Designing an antibody against cereblon

A methionine on a strand of the target lies between two tryptophans and a glutamine of the starting antibody. The target is the protein cereblon from Drosophila ananassae, possibly a single domain of it, and the binder is an antibody Fv.

Target sequence: LSRVPGVDYLEHILFPGEVLPFMIDGSLFDDEMPGLDGLIFGVGFPLMQPPEDNPHKLYGVTCQVYEKGESGRQLVFYKSRALQRIVINCDDIQGPPQYIARNPTSKCFSKVKILPEYFLPEPLKCVDMGSMSRFRDIPSMRDKYRRYQLSSTPWPADACQEYAYEEIVERARKKLEIHKIDTMPRCPIQLSFWLVRNLHLTEKMMRLTFLTDSVNTRLQLIGSTLKEES

Starting antibody: VH: QVQLVQSGAEVKKPGSSVKVSCKASGYTFTSYWMHWVRQAPGQGLEWIGAINPEHGGLAYNQKFKGRATITADKSTSTAYMELSSLRSEDTAVYYCARGDTFLDSQGYFDYWGQGTLVTVSS VL: QIQLTQSPSSLSASVGDRVTITCSASQSISYMYWYQQKPGKAPKAWIYAADSRQSGVPSRFSGSGSGTDYTLTISSLQPEDFATYYCQQYQLYPWTFGGGTKVEIK

Modelled complex:
């Protein structure tokens, strides 16, 4: 687990790559923390319901301050950029503990786990699963067949056909406004988050996208949504 | 159940002062910024300033600095905005509005008071 | 400070029409907020973070935009939508609002 300075709260999901502008009471700064320039901090989404199998998880992102905005003596403005998806251990999701939720200058630390970003950059190659296919129709063996496919063997043909990065990108381009196409990220990790935001997909899709560690799976989910709407 | 109830309309002469109150209920008063916004007749919205009731932190629009005084009383969950040296152009509806402490909604006003009409005339 | 220019300042439209309101910022911003105000009433929070509807806001309302140019679109205007709409920036002190767009019955 990574330790980040302070954890604050957002009302809405923030995806990696997005900008979070915020203000803070400048009277909170002292000799040990005279400002927030370059600070990496965590923000949590207390209103995003956790998975049913782990009701104590608080999902969030790390953010890094990269710009100090125009400031008065009492209020200081910063811009930060979300970097990584995280999980923050929390016993109560109703509201933050006072130490985590106050301002980014909170001197309280929470343990976080940085969530992985899995991506397969090349198209999956499919192989004939003939030796295992006879178990597919036997219910008692179906779980064994599926675990074997996912853990130790080449991808089955159906999975290879469903992963079609170029097709998903093309469907997205057809639905995007022209001015947004020029800002479309080339990085597949960033693209997966950007598409959910810029295609205005449902809050359910935003949650699913955030909770999924596989970039390939995120893109497949987005692609399925685009296919159903056509 | 969040409610912001403001004091009643006032008629004032130029050069005097007005103090508008805003009583909050239905939430923890010290957990949210309280903002003041005004709207002159037939015109748009103008932000005056804000207070953080927990620590007394203040921010003012520079246009009103020196004339506006924003205070809060934690014990009554009431915020106040006083505007001095009134002019005829200060005739407006004055609103209190709640700003969230979530970092992505600090300047987003989710609940507003009913408004207080302040008329400045001789 | 950041100036917000709304266009048009007023418009007349019929029930069922598609209406588009624009808000242009004097410099690039990350977040734009929208409020609805009916005559004699306080403004209501409507669209947050440029494109997300507040609870209770009908799906016919959508927001979009980035950088300096933002829009609020009503896909099929209804009788209860006749109001004045304001944009607001949350980027740079002091908070500023657009001049408003009044949507009237044709």
């Amino acid at each position: 687990l990574s330790r980040v300075p302070g954890v604050d709260y957002l009302e809405h999901i923030l995806f990696p790559g997005e900008v979070l502008p915020f203000m803070i009471d400048g009277s909170l700064f002292d000799d040990e923390m005279p400002g927030l320039d370059g600070l990496i901090f965590g923000v949590g989404f207390p209103l995003m319901q956790p998975p049913e199998d782990n009701p104590h998880k608080l999902y969030g992102v790390t953010c890094q301050v990269y710009e100090k905005g125009e400031s008065g003596r009492q209020l200081v403005f910063y811009k930060s950029r979300a970097l990584q998806r995280i999980v923050i251990n929390c016993d109560d999701i109703q509201g933050p503990p006072q130490y985590i939720a106050r301002n980014p200058t909170s001197k309280c630390f929470s343990k976080v786990k940085i969530l992985p970003e899995y991506f397969l950059p090349e198209p999956l190659k499919c192989v004939d699963m003939g030796s295992m296919s006879r178990f597919r129709d036997i219910p008692s063996m179906r779980d064994k067949y599926r675990r074997y496919q996912l853990s130790s063997t080449p991808w089955p043909a159906d999975a290879c056909q469903e992963y079609a990065y170029e097709e998903i990108v093309e469907r997205a381009r057809k639905k995007l406004e022209i001015h947004k196409i020029d800002t479309m990220p080339r990085c597949p990790i960033q693209l997966s988050f950007w598409l959910v935001r810029n295609l205005h997909l449902t809050e359910k899709m935003m949650r699913l996208t955030f909770l999924t560690d596989s970039v390939n799976t995120r893109l497949q989910l987005i692609g399925s949504t685009l296919k159903e709407e056509s | 159940q969040v409610q912001l109830v403001q004091s009643g309309a006032e008629v004032k002469k130029p050069g005097s002062s007005v103090k508008v109150s805003c009583k909050a209920s239905g939430y923890t008063f010290t957990s949210y910024w309280m903002h003041w916004v005004r709207q002159a007749p037939g015109q748009g919205l103008e932000w005056i300033g804000a207070i953080n009731p927990e620590h007394g932190g203040l921010a003012y629009n520079q246009k009103f600095k020196g004339r506006a005084t924003i205070t809060a009383d934690k014990s009554t969950s009431t915020a106040y905005m006083e505007l001095s040296s009134l002019r005829s152009e200060d005739t407006a509806v004055y609103y209190c509005a709640r700003g969230d402490t979530f970092l992505d909604s600090q300047g987003y006003f989710d609940y507003w008071g009913q408004g207080t009409l302040v008329t400045v005339s001789s | 400070q950041i100036q917000l220019t709304q266009s048009p300042s007023s418009l007349s439209a019929s029930v069922g029409d598609r209406v588009t309101i624009t808000c242009s910022a004097s410099q690039s911003i990350s977040y734009m907020y929208w409020y609805q105000q009916k005559p004699g009433k306080a403004p209501k929070a409507w669209i947050y973070a440029a494109d997300s509807r507040q609870s209770g806001v009908p799906s016919r309302f959508s927001g979009s935009g980035s950088g300096t140019d933002y829009t609020l679109t009503i896909s099929s205007l209804q009788p209860e939508d006749f109001a004045t709409y304001y944009c607001q920036q949350y980027q740079l002190y002091p908070w500023t609002f657009g001049g408003g767009t009044k949507v009237e019955i044709k």

Numbering runs sequentially along each chain rather than following an antibody scheme. Antibody residues are marked heavy or light, and all others belong to the target. That methionine is Met23, and nearby lie Pro21, Phe22, Leu75 and Phe77, while CDR-H3 covers the loop from Asp8 to His12. All structures and binding outcomes here are computed, and none has been measured. Each mutant is built from and compared with the reference, the best design so far.

1. What happens on changing heavy histidine 55 to tryptophan, heavy leucine 58 to threonine and light tryptophan 95 to phenylalanine? Predicted binding is weaker, so the starting antibody remains the reference. Light Trp95 rests against Met23 and Phe77, and a smaller ring may cover them less well. The mutant has no reliable modelled position, however, and any of the mutations could be responsible.

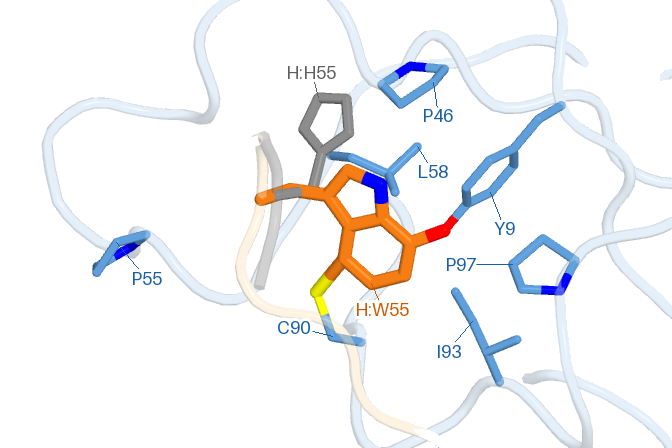
Heavy histidine 55 (gray) to tryptophan (orange), with the old binder overlaid on the new pose and target residues including Tyr9, Pro46 and Pro55 in blue. Throughout, dashed lines are the polar contacts of just the one model drawn; some don't hold up in repeat predictions, and the text doesn't count them.

2. How does the antibody fare with heavy tryptophan 33 to tyrosine, heavy glutamine 106 to tryptophan and light tyrosine 90 to phenylalanine? Computed binding goes down, and the mutations are dropped. In the reference, heavy Trp33 and heavy Gln106 both contact Met23, while light Tyr90 covers Pro21 and Phe22. Reshaping them together may spoil the fit around this strand, though the new contacts are uncertain.

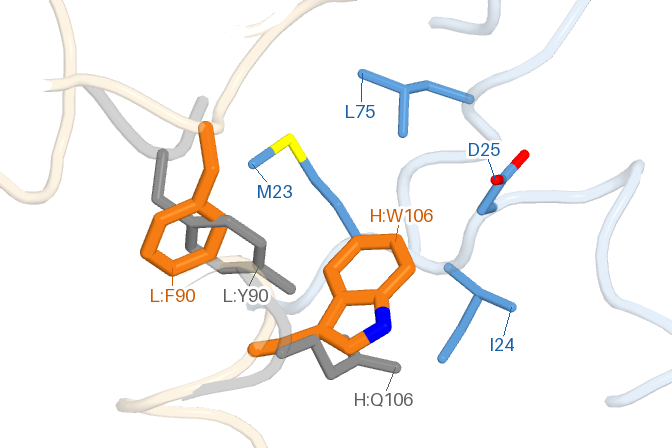
Heavy glutamine 106 to tryptophan and light tyrosine 90 to phenylalanine, overlaid on the new pose with Met23, Ile24, Asp25 and Leu75.

3. What about heavy histidine 55 to lysine, heavy glycine 57 to histidine and heavy leucine 103 to methionine? Predicted binding is reduced, and the reference stands. The first two positions only graze Asp25, whereas heavy Leu103 nestles against Asp8, Leu20 and Phe22 and pairs its backbone with that of Tyr9. Flexible methionine may fit less snugly, but without a dependable structure the cause stays open.

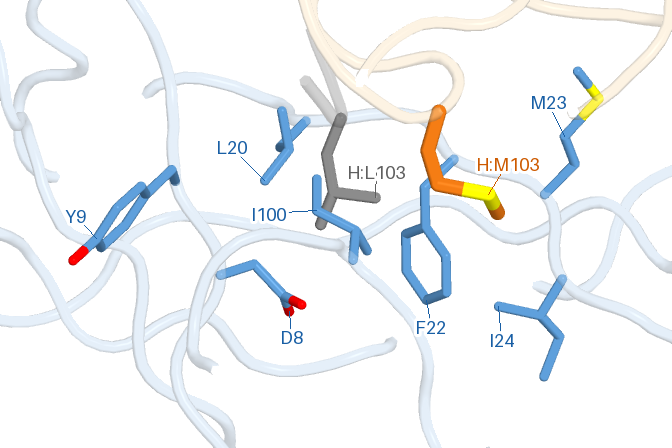
Heavy leucine 103 to methionine, shown with Asp8, Tyr9, Leu20 and Phe22.

4. What follows from heavy histidine 55 to glycine, heavy leucine 58 to threonine and light leucine 92 to serine? Predicted binding is far stronger, and this mutant becomes the reference. Where heavy His55 only brushed Asp25, the backbones of heavy Gly55 and Gly57 now hydrogen-bond to Ser27, and heavy Asn52 bonds to Asp25. Heavy position 58 trades its backbone bond to Gln74 for one with the backbone of Leu75. Light position 92 stays peripheral, and light Tyr93 loses its packing with Phe77. Glycine's flexibility may let CDR-H2 settle closer, but no single mutation can take the credit.

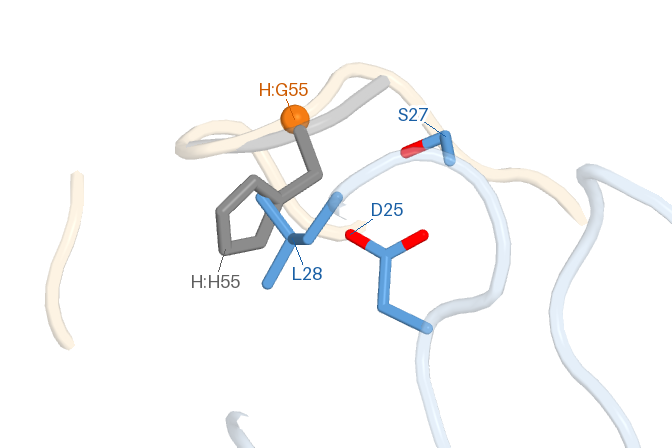
Heavy histidine 55 to glycine, overlaid on the new pose with Asp25, Ser27 and Leu28.

5. Where do heavy threonine 58 to leucine, light tyrosine 31 to aspartate and light serine 92 to leucine lead? Computed binding goes down sharply, and none is kept. Light Tyr31 lies against Leu20, a greasy neighbour that probably suits a ring better than a charge. The other mutations restore starting residues and may share the blame, since the mutant cannot be placed with confidence.

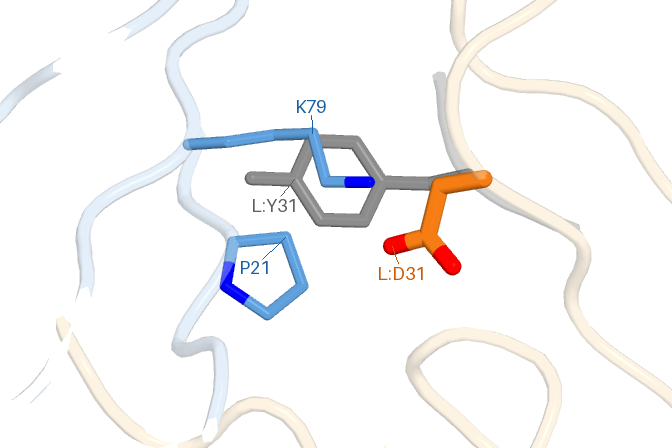
Light tyrosine 31 to aspartate, overlaid on the new pose with Pro21 and Lys79.

6. What does heavy glutamine 106 to isoleucine do alone? It leaves predicted binding much weaker, so glutamine stays. Glutamine both leans on Met23 and hydrogen-bonds to its backbone. Isoleucine's side chain cannot make that bond, which plausibly explains the loss, although its own contacts are unresolved.

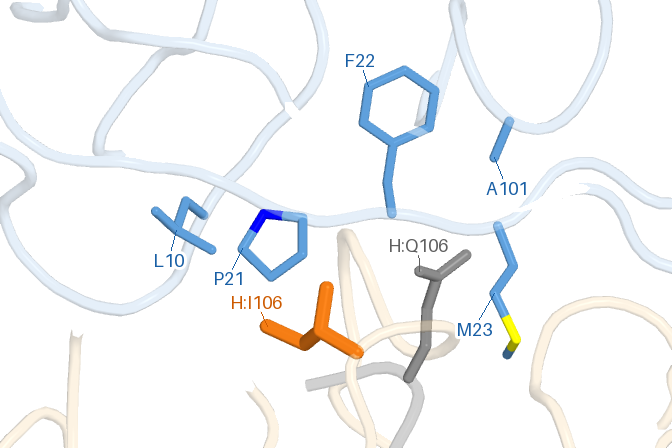
Heavy glutamine 106 to isoleucine, shown with Pro21, Phe22 and Met23.

7. How does heavy glycine 57 to alanine compare? Predicted binding is essentially unchanged, and the reference keeps glycine. Alanine packs against Gln74 and Leu75, heavy Thr58 gains hydrogen bonding to Gln74, and the backbone of heavy Ser31 bonds to Arg102. Meanwhile, heavy positions 55 and 57 lose their bonds to Ser27, so gains and losses appear to cancel.

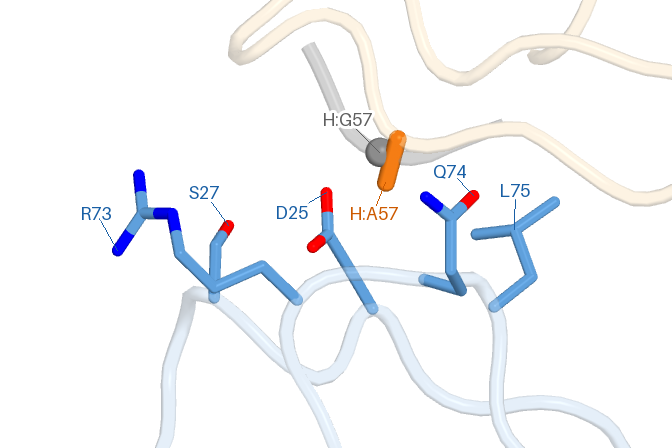
Heavy glycine 57 to alanine, shown with Asp25, Ser27, Gln74 and Leu75.

8. What comes of heavy threonine 58 to leucine, heavy glutamine 106 to arginine and light serine 92 to leucine? Predicted binding is greatly reduced, and the mutant is set aside. Long, charged arginine may not reproduce glutamine's fit at Met23, and the backbone bond from heavy Thr58 to Leu75 may also suffer. No trustworthy structure emerges, and the reversions shared with mutant 5 obscure arginine's part.

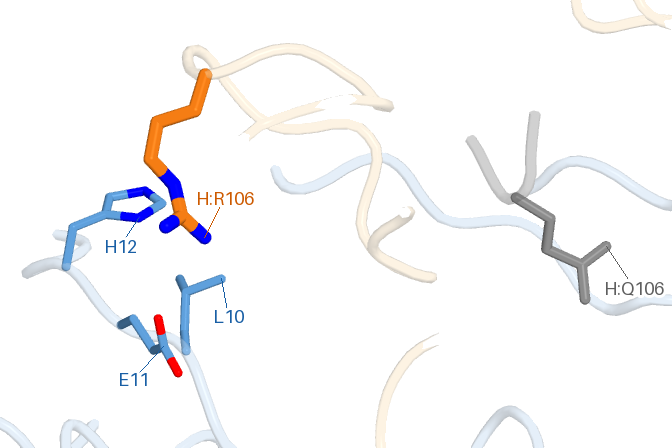
Heavy glutamine 106 to arginine, overlaid on the new pose with Leu10, Glu11 and His12.

9. What is the effect of heavy glycine 57 to serine? Computed binding goes up slightly, making this the new reference. In place of glycine's backbone bond to Ser27, serine hydrogen-bonds to Asp25, Ser27 and Gln74 while touching Gln74 and Leu75. Alanine offers similar packing without a gain, so the hydroxyl probably matters. Elsewhere, light Tyr93 settles onto Met23 and Phe77, light Ser66 bonds to Lys180, and heavy Gly55 releases Ser27.

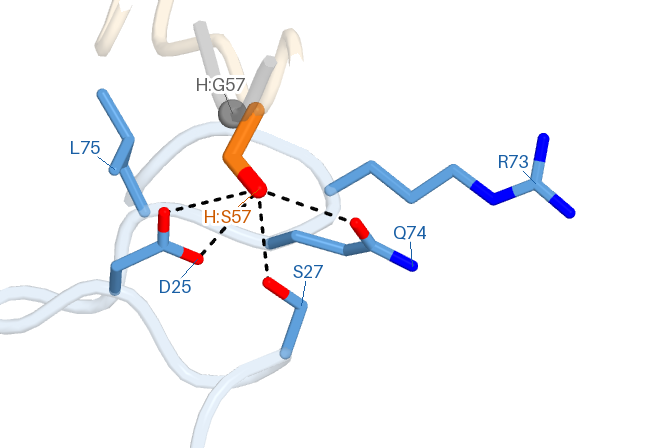
Heavy glycine 57 to serine, shown with Asp25, Ser27, Gln74 and Leu75.

10. Does light glutamine 91 to aspartate make a difference? Predicted binding is slightly improved, and aspartate joins the reference. Glutamine skims Val19, Pro21, Phe77 and Lys79, and aspartate skims only the latter two. Attraction to positively charged Lys79 may help, but the contacts do not explain the gain: light Ser30 loses its hydrogen bond to Val19, and light Ser66 loses those to Lys180 and Asn198.

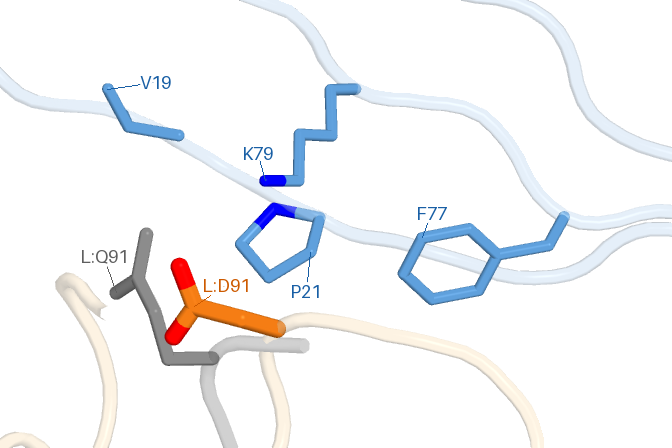
Light glutamine 91 to aspartate, shown with Val19, Pro21, Phe77 and Lys79.

11. What happens with light glutamine 54 to tryptophan, in CDR-L2? Predicted binding is far weaker, so the reference holds. The glutamine has no lasting contact with the target, and the mutant's placement is uncertain, so contacts cannot account for this result.

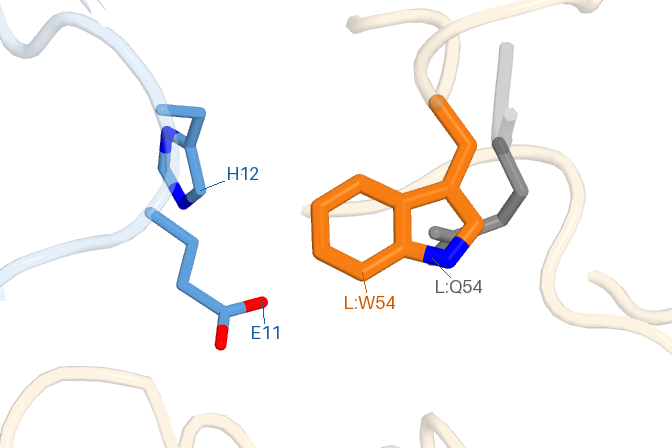
Light glutamine 54 to tryptophan, shown with Glu11 and His12.

12. How does heavy serine 57 to leucine fare? Computed binding goes down steeply, and serine is retained. In the current reference, serine hydrogen-bonds to Asp25 and tucks against Gln74 and Leu75. Leucine yields no convincing arrangement. Since glycine and alanine are tolerated without a hydroxyl, excess bulk is the likelier problem.

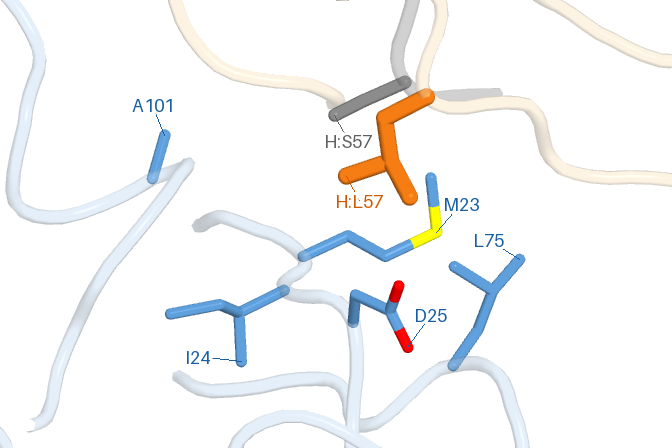
Heavy serine 57 to leucine, overlaid on the new pose with Met23, Asp25 and Leu75.

13. What results from heavy threonine 58 to tyrosine, heavy alanine 59 to phenylalanine and heavy threonine 101 to aspartate? Predicted binding is much reduced, and none is carried forward. Heavy Thr58 and Ala59 sit against Leu75, where large rings may crowd the backbone pairing. Heavy Thr101 bonds to Arg3, which aspartate could suit, but it adds negative charge beside heavy Asp100, already close to Glu11. With no reliable structure, these remain guesses.

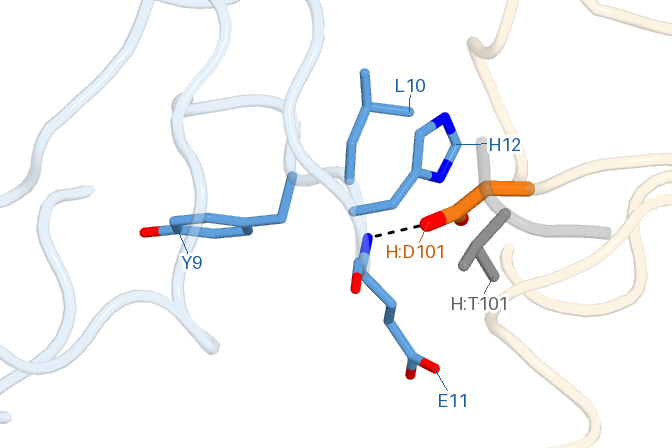
Heavy threonine 101 to aspartate, overlaid on the new pose with Tyr9, Leu10, Glu11 and His12.

14. What does heavy glutamine 106 to tyrosine bring? Much weaker predicted binding follows, and the reference stays. Tyrosine's contacts cannot be assigned with confidence. It can hydrogen-bond, but its rigid ring probably cannot present the hydroxyl to the Met23 backbone where glutamine presents its amide.

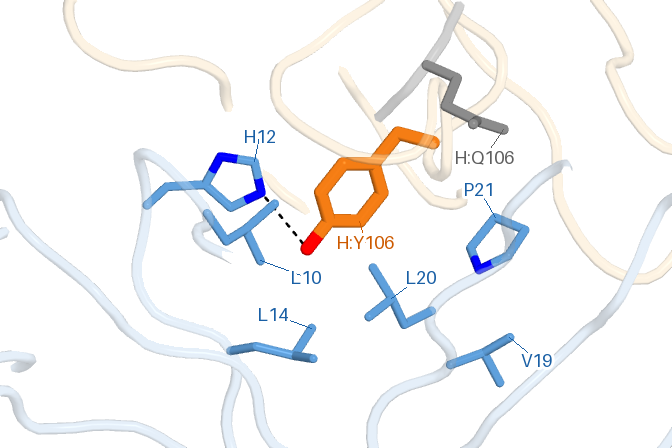
Heavy glutamine 106 to tyrosine, overlaid on the new pose with Leu10, His12, Leu20 and Pro21.

The best design overall is mutant 10, which carries heavy Gly55, Ser57 and Thr58 with light Asp91 and Ser92. Its predicted binding is far stronger than that of the starting antibody, and its interface is modelled with moderate confidence.

Final antibody: VH: QVQLVQSGAEVKKPGSSVKVSCKASGYTFTSYWMHWVRQAPGQGLEWIGAINPEGGSTAYNQKFKGRATITADKSTSTAYMELSSLRSEDTAVYYCARGDTFLDSQGYFDYWGQGTLVTVSS VL: QIQLTQSPSSLSASVGDRVTITCSASQSISYMYWYQQKPGKAPKAWIYAADSRQSGVPSRFSGSGSGTDYTLTISSLQPEDFATYYCQQYDSYPWTFGGGTKVEIK

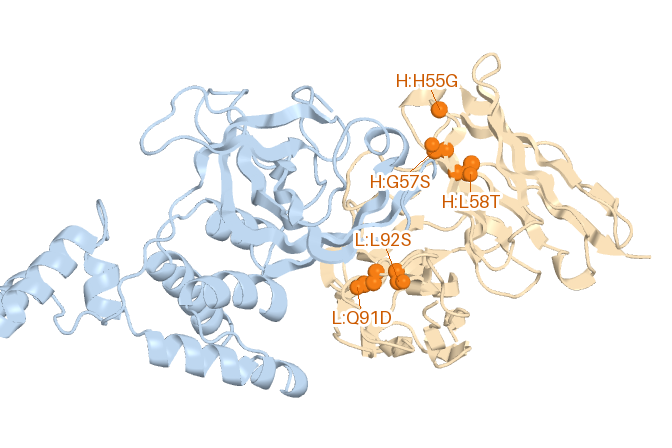
The whole final complex, with the target pale blue, the binder pale orange and side chains that differ from the start as orange spheres.

The predictions favor aromatic cover for the target's hydrophobic strands: heavy Trp33 and light Trp95 on Met23, light Tyr31 and Tyr90 on Pro21, and light Tyr93 on Phe77. Along the loop from Asp8 to His12, heavy Phe102 and Leu103 supply packing and heavy Asp104 bonds to the backbone, though none is tested alone. At heavy position 106 they favor glutamine, which combines packing with a bond to the Met23 backbone.

In CDR-H2, the predictions favor small residues facing Asp25, Gln74 and Leu75. Serine has a slight edge at heavy position 57, while heavy Gly55 and Thr58 are supported only as a group with light Ser92. Aspartate at light position 91, near Lys79, adds a little. The predictions argue against bulk at heavy position 57 and, less certainly, at heavy positions 58 and 59. They also disfavor replacing heavy Gln106 or putting tryptophan at light position 54.